Student: The target is RNA polymerase sigma factor from Actinomycetes, in a sequence that may be only one domain of it.
Target sequence: MSHMDCLDPVRKALLDDLDEGFAELFAAHRGLVFTTALRLSGRWADAEDLTAEAFLRAYRALAGYDRDRIAGLQPRAWLMTILMNLWRNCARTRSRKPPPDLRGVPVETADPRESVEGTAARHETGDELQALLGRLPAEQRAAVVLRHVVDLPVSEIATVLKIPQGTVKSHISRGLKRLRALGGAQ
Starting binder sequence: MKKKEKERYIKIYEEYKKNGKINYKELAKILFESDDDDDSFIFAFLLLGPDQRELGINRFKAYIESL

Predicted structure:
């Protein structure tokens, strides 16, 4: 006898009270949605905008869902579907202008359990990997990020991206091989 | 996976246990030098945000324990 679905506090909270349940959904997933948006777009300001818009759309959608749809919700994959739709549309329409000056943009929060030296080293390595992600074709980048940053199984990625599982597997494998080739060429 | 790469990952993790510091540059070098798909989830560890650091550490620990 399994109680796994009965122990999903986000879905339970959404069924009890939309606004409180949404606050729990946001608190539980805001970091993941932001990190995913950042790895896809490569720009902090874009990731902030994508995250805000994704949760706004999530709230509006939930207001229209009936109880059965909320009870069957898979929040991580569902939020990624919203985010992917936004990101694809944003990427198609974005100007080629250089990123704006970062003055006035909130600084990334440091991990308080890490030294100043360790935080700087992690940021340096992450920036290098982020630049390499930007050199992947968009479809490979999305599949790699959903698989390895979001930790979705291939079947859920296929649903999120609306492509066959075999294509998801191909995108991940080719994306990782490309990243390794680009990183090894340093 | 080559034995030398296993030892390098283990050494990085043991140093983390001793002093709380991750050698991110060495970790990335090993990952990019390797053609073994089994360690690709460590690649994701390098991209996780600060509020996901424990998830990354737990993945690394699990990988080391599987070696």
């Amino acid at each position: 006898m399994s109680h796994m679905d009965c122990l999903d506090p986000v879905r339970k909270a959404l069924l009890d009270d939309l606004d409180e349940g949404f606050a729990e959904l946001f608190a539980a997933h805001r970091g993941l949605v932001f990190t995913t948006a950042l790895r896809l777009s490569g720009r902090w300001a874009d990731a902030e905008d994508l995250t805000a818009e994704a949760f706004l759309r999530a709230y509006r959608a939930l207001a229209g869902y009936d109880r059965d749809r909320i009870a069957g919700l898979q929040p991580r994959a569902w939020l990624m579907t919203i985010l992917m739709n936004l990101w694809r549309n944003c990427a198609r329409t974005r100007s080629r202008k250089p990123p704006p000056d970062l003055r006035g943009v909130p600084v990334e929060t440091a991990d308080p359990r890490e030294s100043v030296e360790g935080t700087a080293a992690r940021h340096e390595t992450g920036d290098e990997l982020q630049a390499l992600l930007g050199r992947l074709p968009a479809e490979q980048r999305a599949a790699v990020v959903l698989r390895h940053v979001v930790d979705l199984p291939v079947s859920e990625i296929a649903t999120v991206l609306k492509i066959p599982q075999g294509t998801v597997k191909s995108h991940i494998s080719r994306g990782l091989k490309r990243l390794r080739a680009l990183g090894g060429a340093q | 996976m080559k034995k030398k790469e296993k030892e390098r990952y283990i050494k990085i993790y043991e140093e983390y246990k001793k002093n709380g510091k991750i050698n991110y540059k060495e970790l990335a070098k090993i990952l990019f030098e390797s053609d073994d798909d089994d360690d690709s989830f460590i690649f994701a560890f390098l991209l996780l945000g600060p509020d996901q650091r424990e998830l990354g550490i737990n993945r690394f620990k699990a990988y080391i324990e599987s070696l």
Structures and effects alike are computed here: complexes are modelled and then scored where the two proteins meet, and nothing is measured.

The first design carries three replacements in the binder: Asp36Pro, Leu47His and Gln52Tyr. Asp36, in a loop, makes a backbone hydrogen bond to the target's Arg180. Leu47, in helix 3, packs against the target's Arg39, Leu129, Leu133 and Val149. Gln52, in a loop, hydrogen-bonds to the target's Thr35. What happens?

Tutor: Predicted affinity decreases sharply, so the starting design remains the current lead. The model finds no reliable placement for the three new residues, so their contacts can't be read. One likely factor is polar histidine sitting poorly among the target's leucines and valine, though the set can't be untangled.

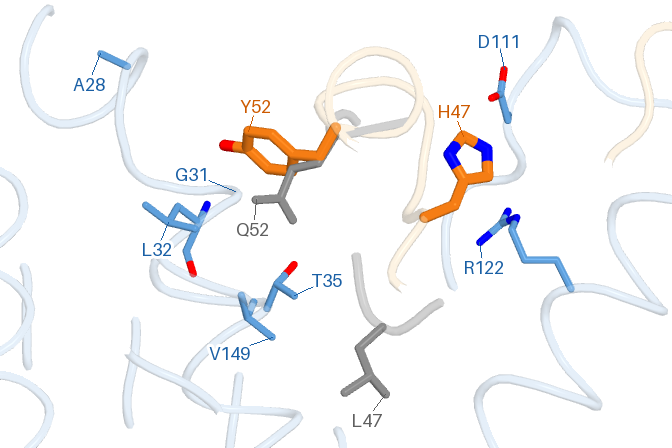
Leu47His and Gln52Tyr laid onto the earlier design's pose, near the target's Leu32, Thr35 and Val149; old side chains gray, new ones orange, target residues blue. Here and below, any dashes link polar atoms that lie close in one sampled model; the discussion ignores those that don't recur across predictions.

Student: The next design has Lys21Glu and Ala28Phe. Lys21, in a loop, forms a salt bridge with the target's Glu117, while Ala28, in helix 2, only grazes the target's Thr125. Does the pair help?

Tutor: It is predicted to boost binding, and both replacements enter the current lead. Glu21 gives up the salt bridge but hydrogen-bonds to the target's Ser115, through both its side chain and its backbone. Phe28 now packs on Thr125, Glu128 and Leu129. The larger hydrophobic surface at 28 probably contributes, but the two changes were not tested apart.

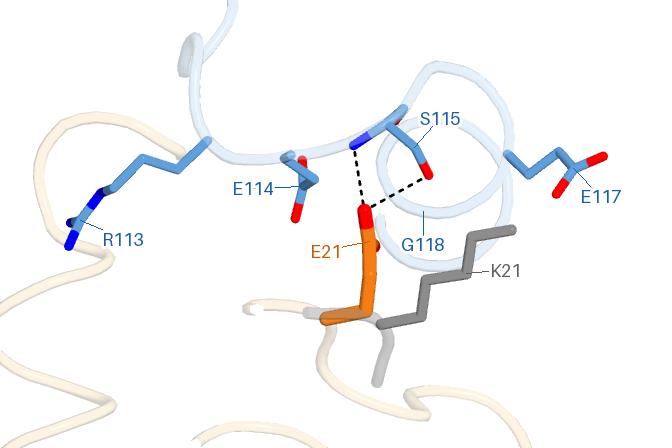
Lys21Glu beside the target's Glu114, Ser115 and Glu117.

Student: Now Glu21Asp and Phe32Glu. Glu21 holds the Ser115 contacts just described. Phe32, in helix 2, is buried against the target's Leu129, Leu132, Leu179, Arg180 and Gly183. Could an acid at 32 exploit Arg180?

Tutor: The predictions say no: affinity falls steeply, and the lead is unchanged. Neither new residue is placed with confidence. A charged side chain probably suits the three target leucines badly, even with an arginine nearby, although Glu21Asp may share the blame.

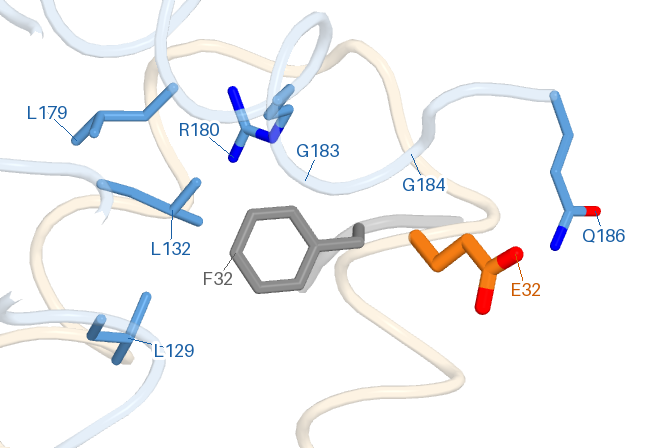
Phe32Glu laid onto the earlier design's pose, near the target's Leu129, Leu132, Leu179 and Arg180.

Student: The following design combines Tyr24Leu with Arg59Gln. Tyr24, in helix 2, hydrogen-bonds to the target's Glu114 and packs on Ala121 and Arg122. Arg59, in helix 4, reaches the backbone of the target's His148 and Val149 with its side chain and packs on Asp151.

Tutor: This pair is predicted to diminish binding, so neither is kept. Leu24 touches only Arg122, and Gln59 has no lasting contact. Leucine has no polar group with which to replace tyrosine's hydrogen bond, which may be part of the cost.

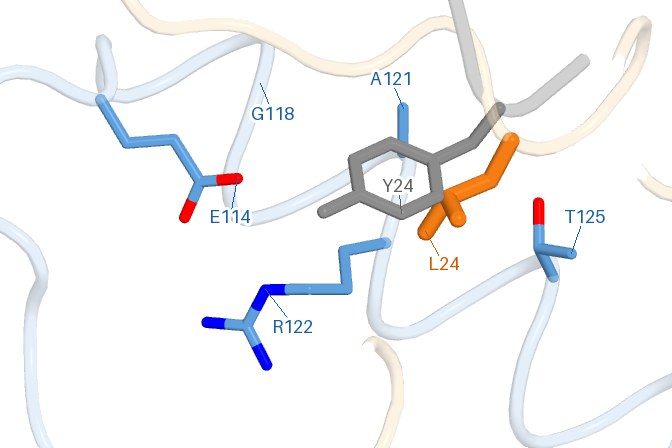
Tyr24Leu near the target's Glu114, Ala121, Arg122 and Thr125.

Student: Consider Asp37Glu, Gln52Ala and Arg59Lys together. Asp37, in a loop, has a salt bridge with the target's Arg180; Gln52 still bonds to Thr35, and Arg59 still holds the 148–151 stretch. Two of these three keep their charge.

Tutor: Even so, predicted affinity drops heavily, and the current lead stands. The new side chains have no dependable pose, so the contacts offer no explanation. Keeping the charge was evidently not enough to protect this combination.

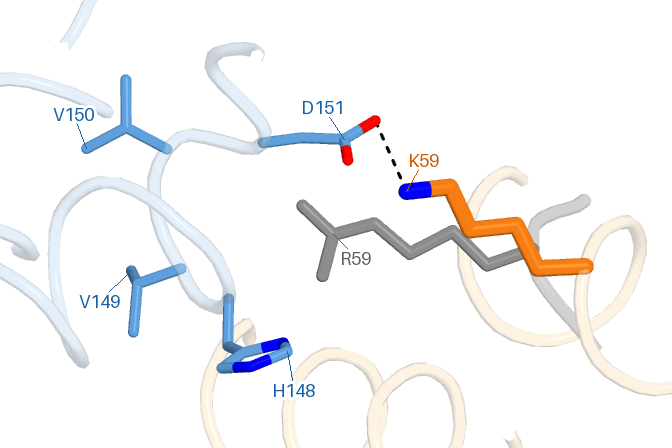
Arg59Lys near the target's His148, Val149, Val150 and Asp151.

Student: Next come Tyr24Lys and Ser40Asp. Tyr24 has the same contacts as before. Ser40, in helix 3, hydrogen-bonds to the target's His148 and packs on Leu176.

Tutor: Predicted affinity decreases, and the lead stays put. Lys24 finds no stable partner, Asp40 keeps only Leu176, and Glu21 loses its contacts with Ser115. Lysine lacks tyrosine's aromatic ring and brings positive charge towards the target's Arg122, a plausible reason for the loss.

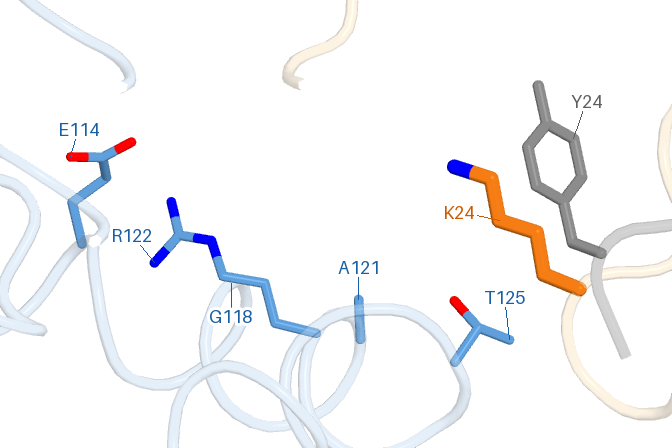
Tyr24Lys near the target's Glu114, Ala121, Arg122 and Thr125.

Student: What about Ser40Tyr with Arg59Met? The old residues are the Ser40 that bonds to His148 and the Arg59 that bonds to the backbone of His148 and Val149.

Tutor: The pair is predicted to diminish binding severely, and it is dropped. No trustworthy pose emerges for either residue. Methionine can offer neither arginine's charge nor its hydrogen bonds beside Asp151, but the much bulkier Tyr40 could matter just as much.

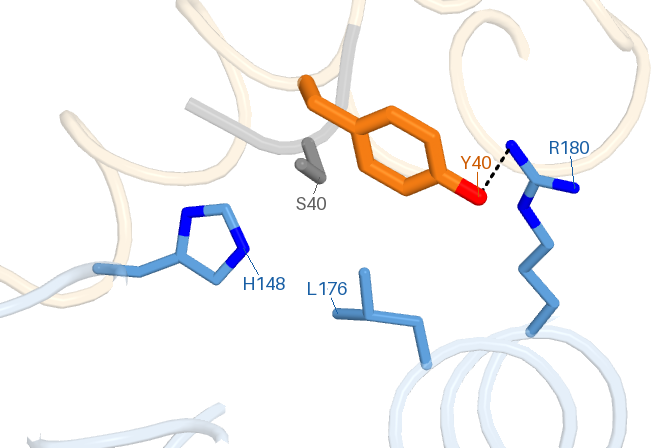
Ser40Tyr near the target's His148, Leu176 and Arg180.

Student: Another design has Phe32Met, Ser40Asp and Asp51Phe. Phe32 and Ser40 make the contacts we've covered, and Asp51, in a loop, merely brushes the target's Gly31.

Tutor: Here predicted affinity increases, and all three replacements join the current lead. The binder shifts on the target. Met32 keeps only Leu179, and Asp40 has no settled contact, but Phe51 packs on Gly31, Phe34, Pro106, Val107 and Glu108. That new hydrophobic contact may outweigh what is lost at 32 and 40.

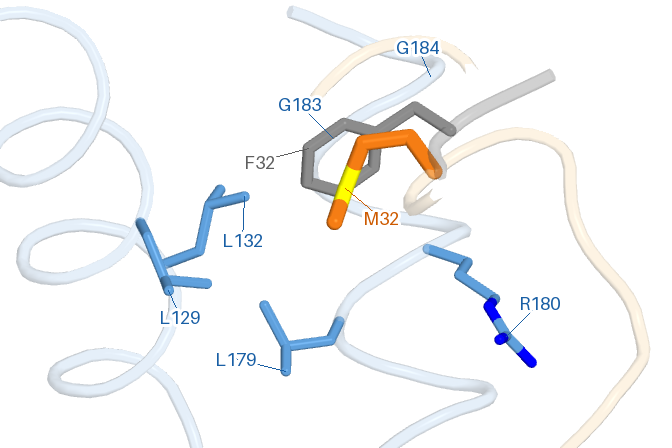
Phe32Met near the target's Leu129, Leu132, Leu179 and Arg180.

Student: On that lead, the next replacements are Gln52Met and Arg53Pro. Gln52 now touches the target's Leu32, Thr35 and Val149 only lightly. Arg53, at helix 4, has salt bridges with the target's Asp111 and Glu114 but also sits close to Arg122, a like charge.

Tutor: Together they are predicted to boost binding, and both are carried forward. Met52 packs on Gly31 and Leu32; Pro53 packs on Glu108, Thr109 and Ala110. The salt bridges go, but so does the crowding with Arg122, and hydrophobic methionine is a natural match for Leu32.

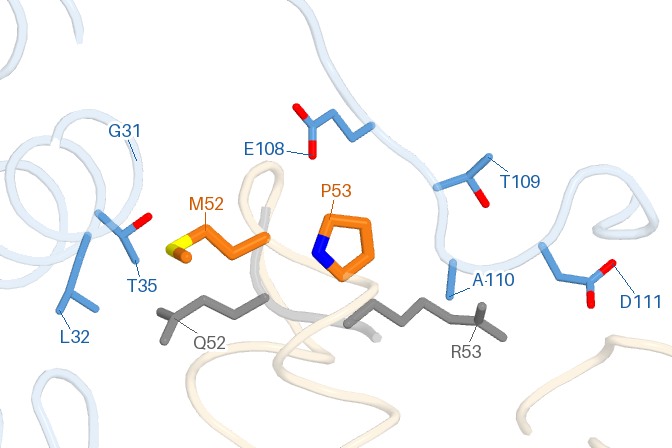
Gln52Met and Arg53Pro near the target's Gly31, Leu32, Glu108, Thr109 and Asp111.

Student: Then Leu31Tyr, Met32Gln and Ile57Phe. Leu31, in helix 2, makes a backbone hydrogen bond to the target's Arg180. Met32 packs on Leu132 and Gly183, and Ile57, in helix 4, on Ala110.

Tutor: The modelled result is a large loss of affinity, leaving the lead as it was. None of the three can be placed confidently. Polar Gln32 probably fits the target's leucines less well than methionine does, though either bulky aromatic could also be responsible.

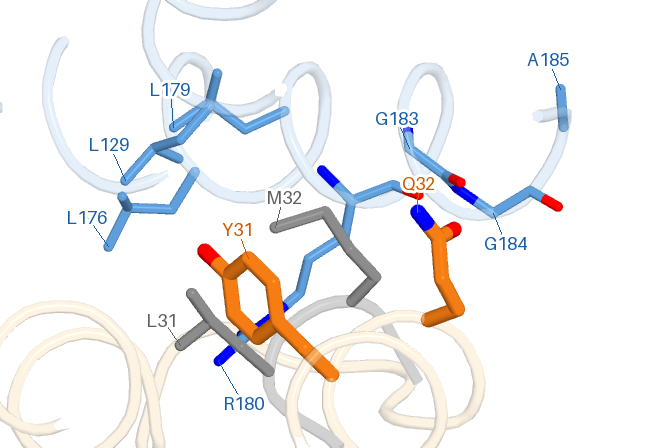
Leu31Tyr and Met32Gln laid onto the earlier design's pose, near the target's Leu129, Leu179, Arg180 and Gly183.

Student: Now Lys18Asp, Asp38Phe and Leu47Ser. Lys18, in helix 1, makes a backbone hydrogen bond to the target's Arg113. Asp38, in a loop, packs on Leu176 and has a salt bridge with Arg180. Leu47 only skims Arg122 in this pose.

Tutor: Predicted affinity again decreases by a wide margin, and nothing is carried forward. The new contacts are too uncertain to read. Phe38 cannot provide the negative charge that faced Arg180, one likely cost among three changes.

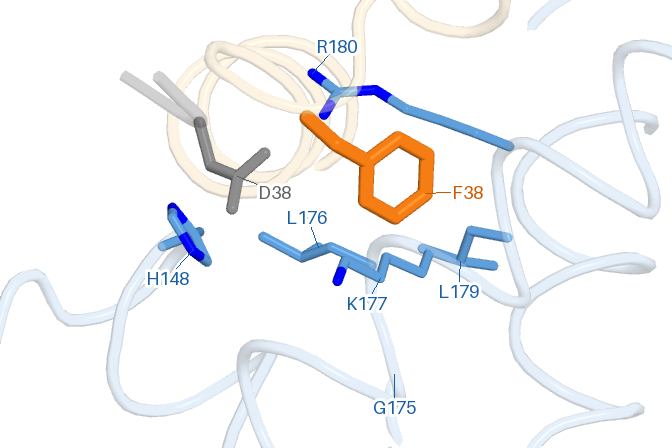
Asp38Phe laid onto the earlier design's pose, near the target's His148, Leu176 and Arg180.

Student: A gentler change at that position, Asp38Glu, comes with Pro50Glu. Pro50, in a loop, packs on the target's Trp44.

Tutor: The design is predicted to diminish binding, so the lead holds. The pose moves and Glu38 has no steady partner. Glu50 gains a salt bridge with Arg39 and a hydrogen bond to His123, but lies near the target's negatively charged Asp127. That repulsion, plus the lost salt bridge at 38, may cancel the gains.

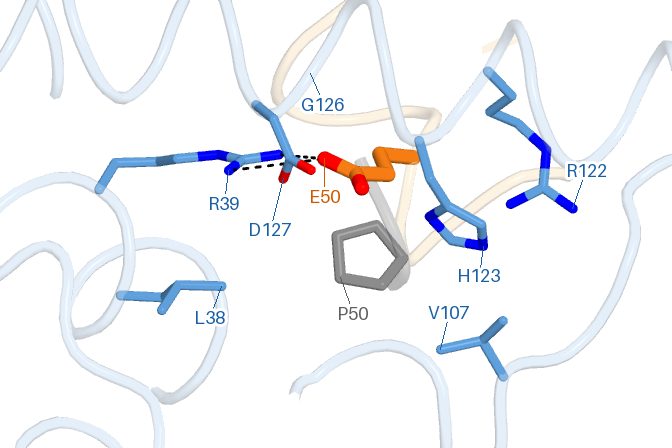
Pro50Glu near the target's Arg39, Arg122, His123 and Asp127.

Student: Three small changes follow: Asn19Thr, Leu31Val and Ala44Gly. Asn19, in helix 1, lightly touches the target's Arg113; Leu31 has its backbone bond to Arg180; Ala44, in helix 3, grazes Leu129.

Tutor: Predicted affinity increases, and all three enter the current lead. Thr19 and Gly44 still make only faint contact, and Val31 keeps the backbone bond. The pose shifts, though: Asp36 regains its backbone bond to Arg180, and Asp39 forms a salt bridge with it. Tyr24 trades Glu114 for Thr125. Contacts at the replaced positions themselves don't explain the gain.

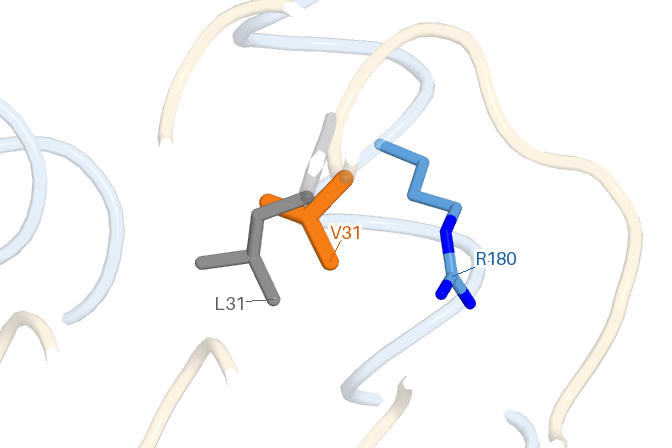
Leu31Val near the target's Arg180.

Student: Next, Tyr13Trp, Lys25Arg and Pro50Asp. Tyr13, in helix 1, has no steady target contact. Lys25, in helix 2, packs on the target's Ala121 and pairs with Glu124. Pro50 now makes a backbone hydrogen bond to Arg122 and packs on His123 and Gly126.

Tutor: Predicted affinity is essentially unchanged, so the lead keeps its original residues. Arg25 pairs with both Glu124 and Glu128, and Asp50 gains a salt bridge with Arg39 and a hydrogen bond to His123. Against that, Asp50 sits near Asp127, a like charge that may offset the new attractions.

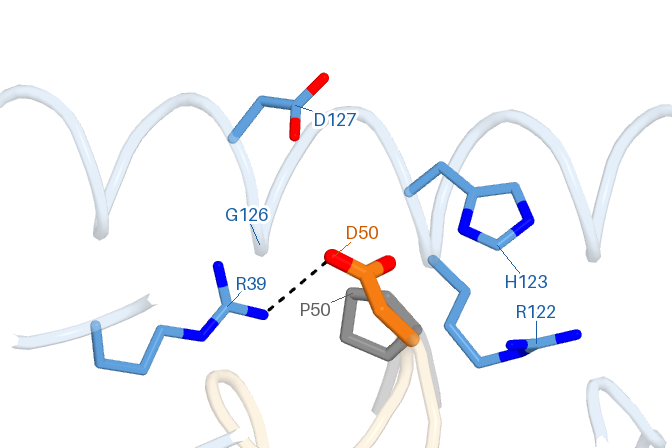
Pro50Asp near the target's Arg39, His123, Gly126 and Asp127.

Student: And Met32His with Asp40Glu? Met32 packs on the target's Arg180 and Gly183, and Asp40 now packs on Leu176 with a salt bridge to Arg180.

Tutor: Predicted affinity decreases drastically, and the lead is retained. Neither residue has a convincing pose. Histidine is more polar than methionine, which may hurt at 32, but Asp40Glu can't be cleared.

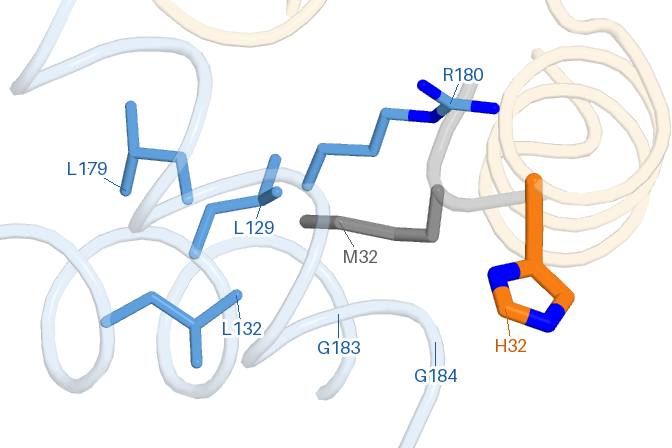
Met32His near the target's Leu129, Leu132, Leu179 and Arg180.

Student: So which design ends up best?

Tutor: The lead that came out of the Asn19Thr, Leu31Val and Ala44Gly design, with a far higher predicted affinity than the start.
Final binder sequence: MKKKEKERYIKIYEEYKKTGEINYKELFKIVMESDDDDDDFIFGFLLLGPFMPELGINRFKAYIESL

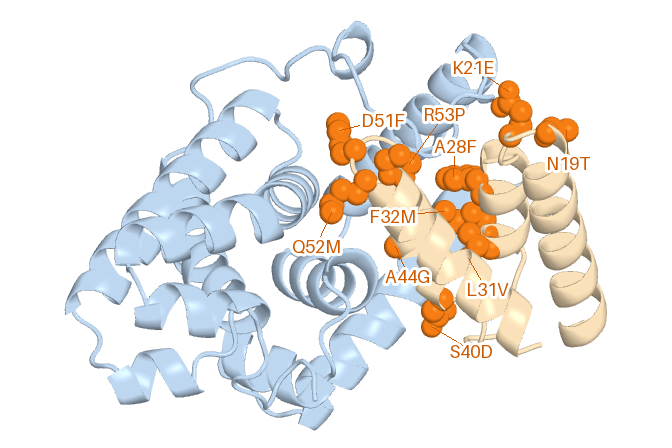
The whole final complex, target pale blue and binder pale orange, with side chains that differ from the start as orange spheres.

Student: What does this target want from a binder?

Tutor: The predictions favor hydrophobic side chains against its leucine-rich helices. Phe28, Phe43, Leu46 and Leu47 all meet Leu129 in the final model. Position 32 accepts phenylalanine or methionine, while every set placing Glu, Gln or His there fares much worse. Both sets that replace Leu47 with a polar residue also fail.

The target's Arg180 calls for acids: Asp39 and Asp40 pair with it, and the backbones of Val31, Ser34 and Asp36 bond to it. Exact size may matter, since sets with Asp38Glu or Asp40Glu lose predicted affinity. At the other edge, Glu21 suits Ser115, and Lys25 suits Glu124.

Tyrosine looks preferable to leucine or lysine at 24, and arginine to glutamine, lysine or methionine at 59, though each was changed alongside something else. In the loop leading into helix 4, Phe51, Met52 and Pro53 give a favored hydrophobic run beside Gly31, Leu32, Trp44 and Thr109. Avoid polar or charged residues in the leucine pocket, and be wary of acids at 50, where Asp127 lies close: aspartate brings no net gain, and the set with glutamate does worse.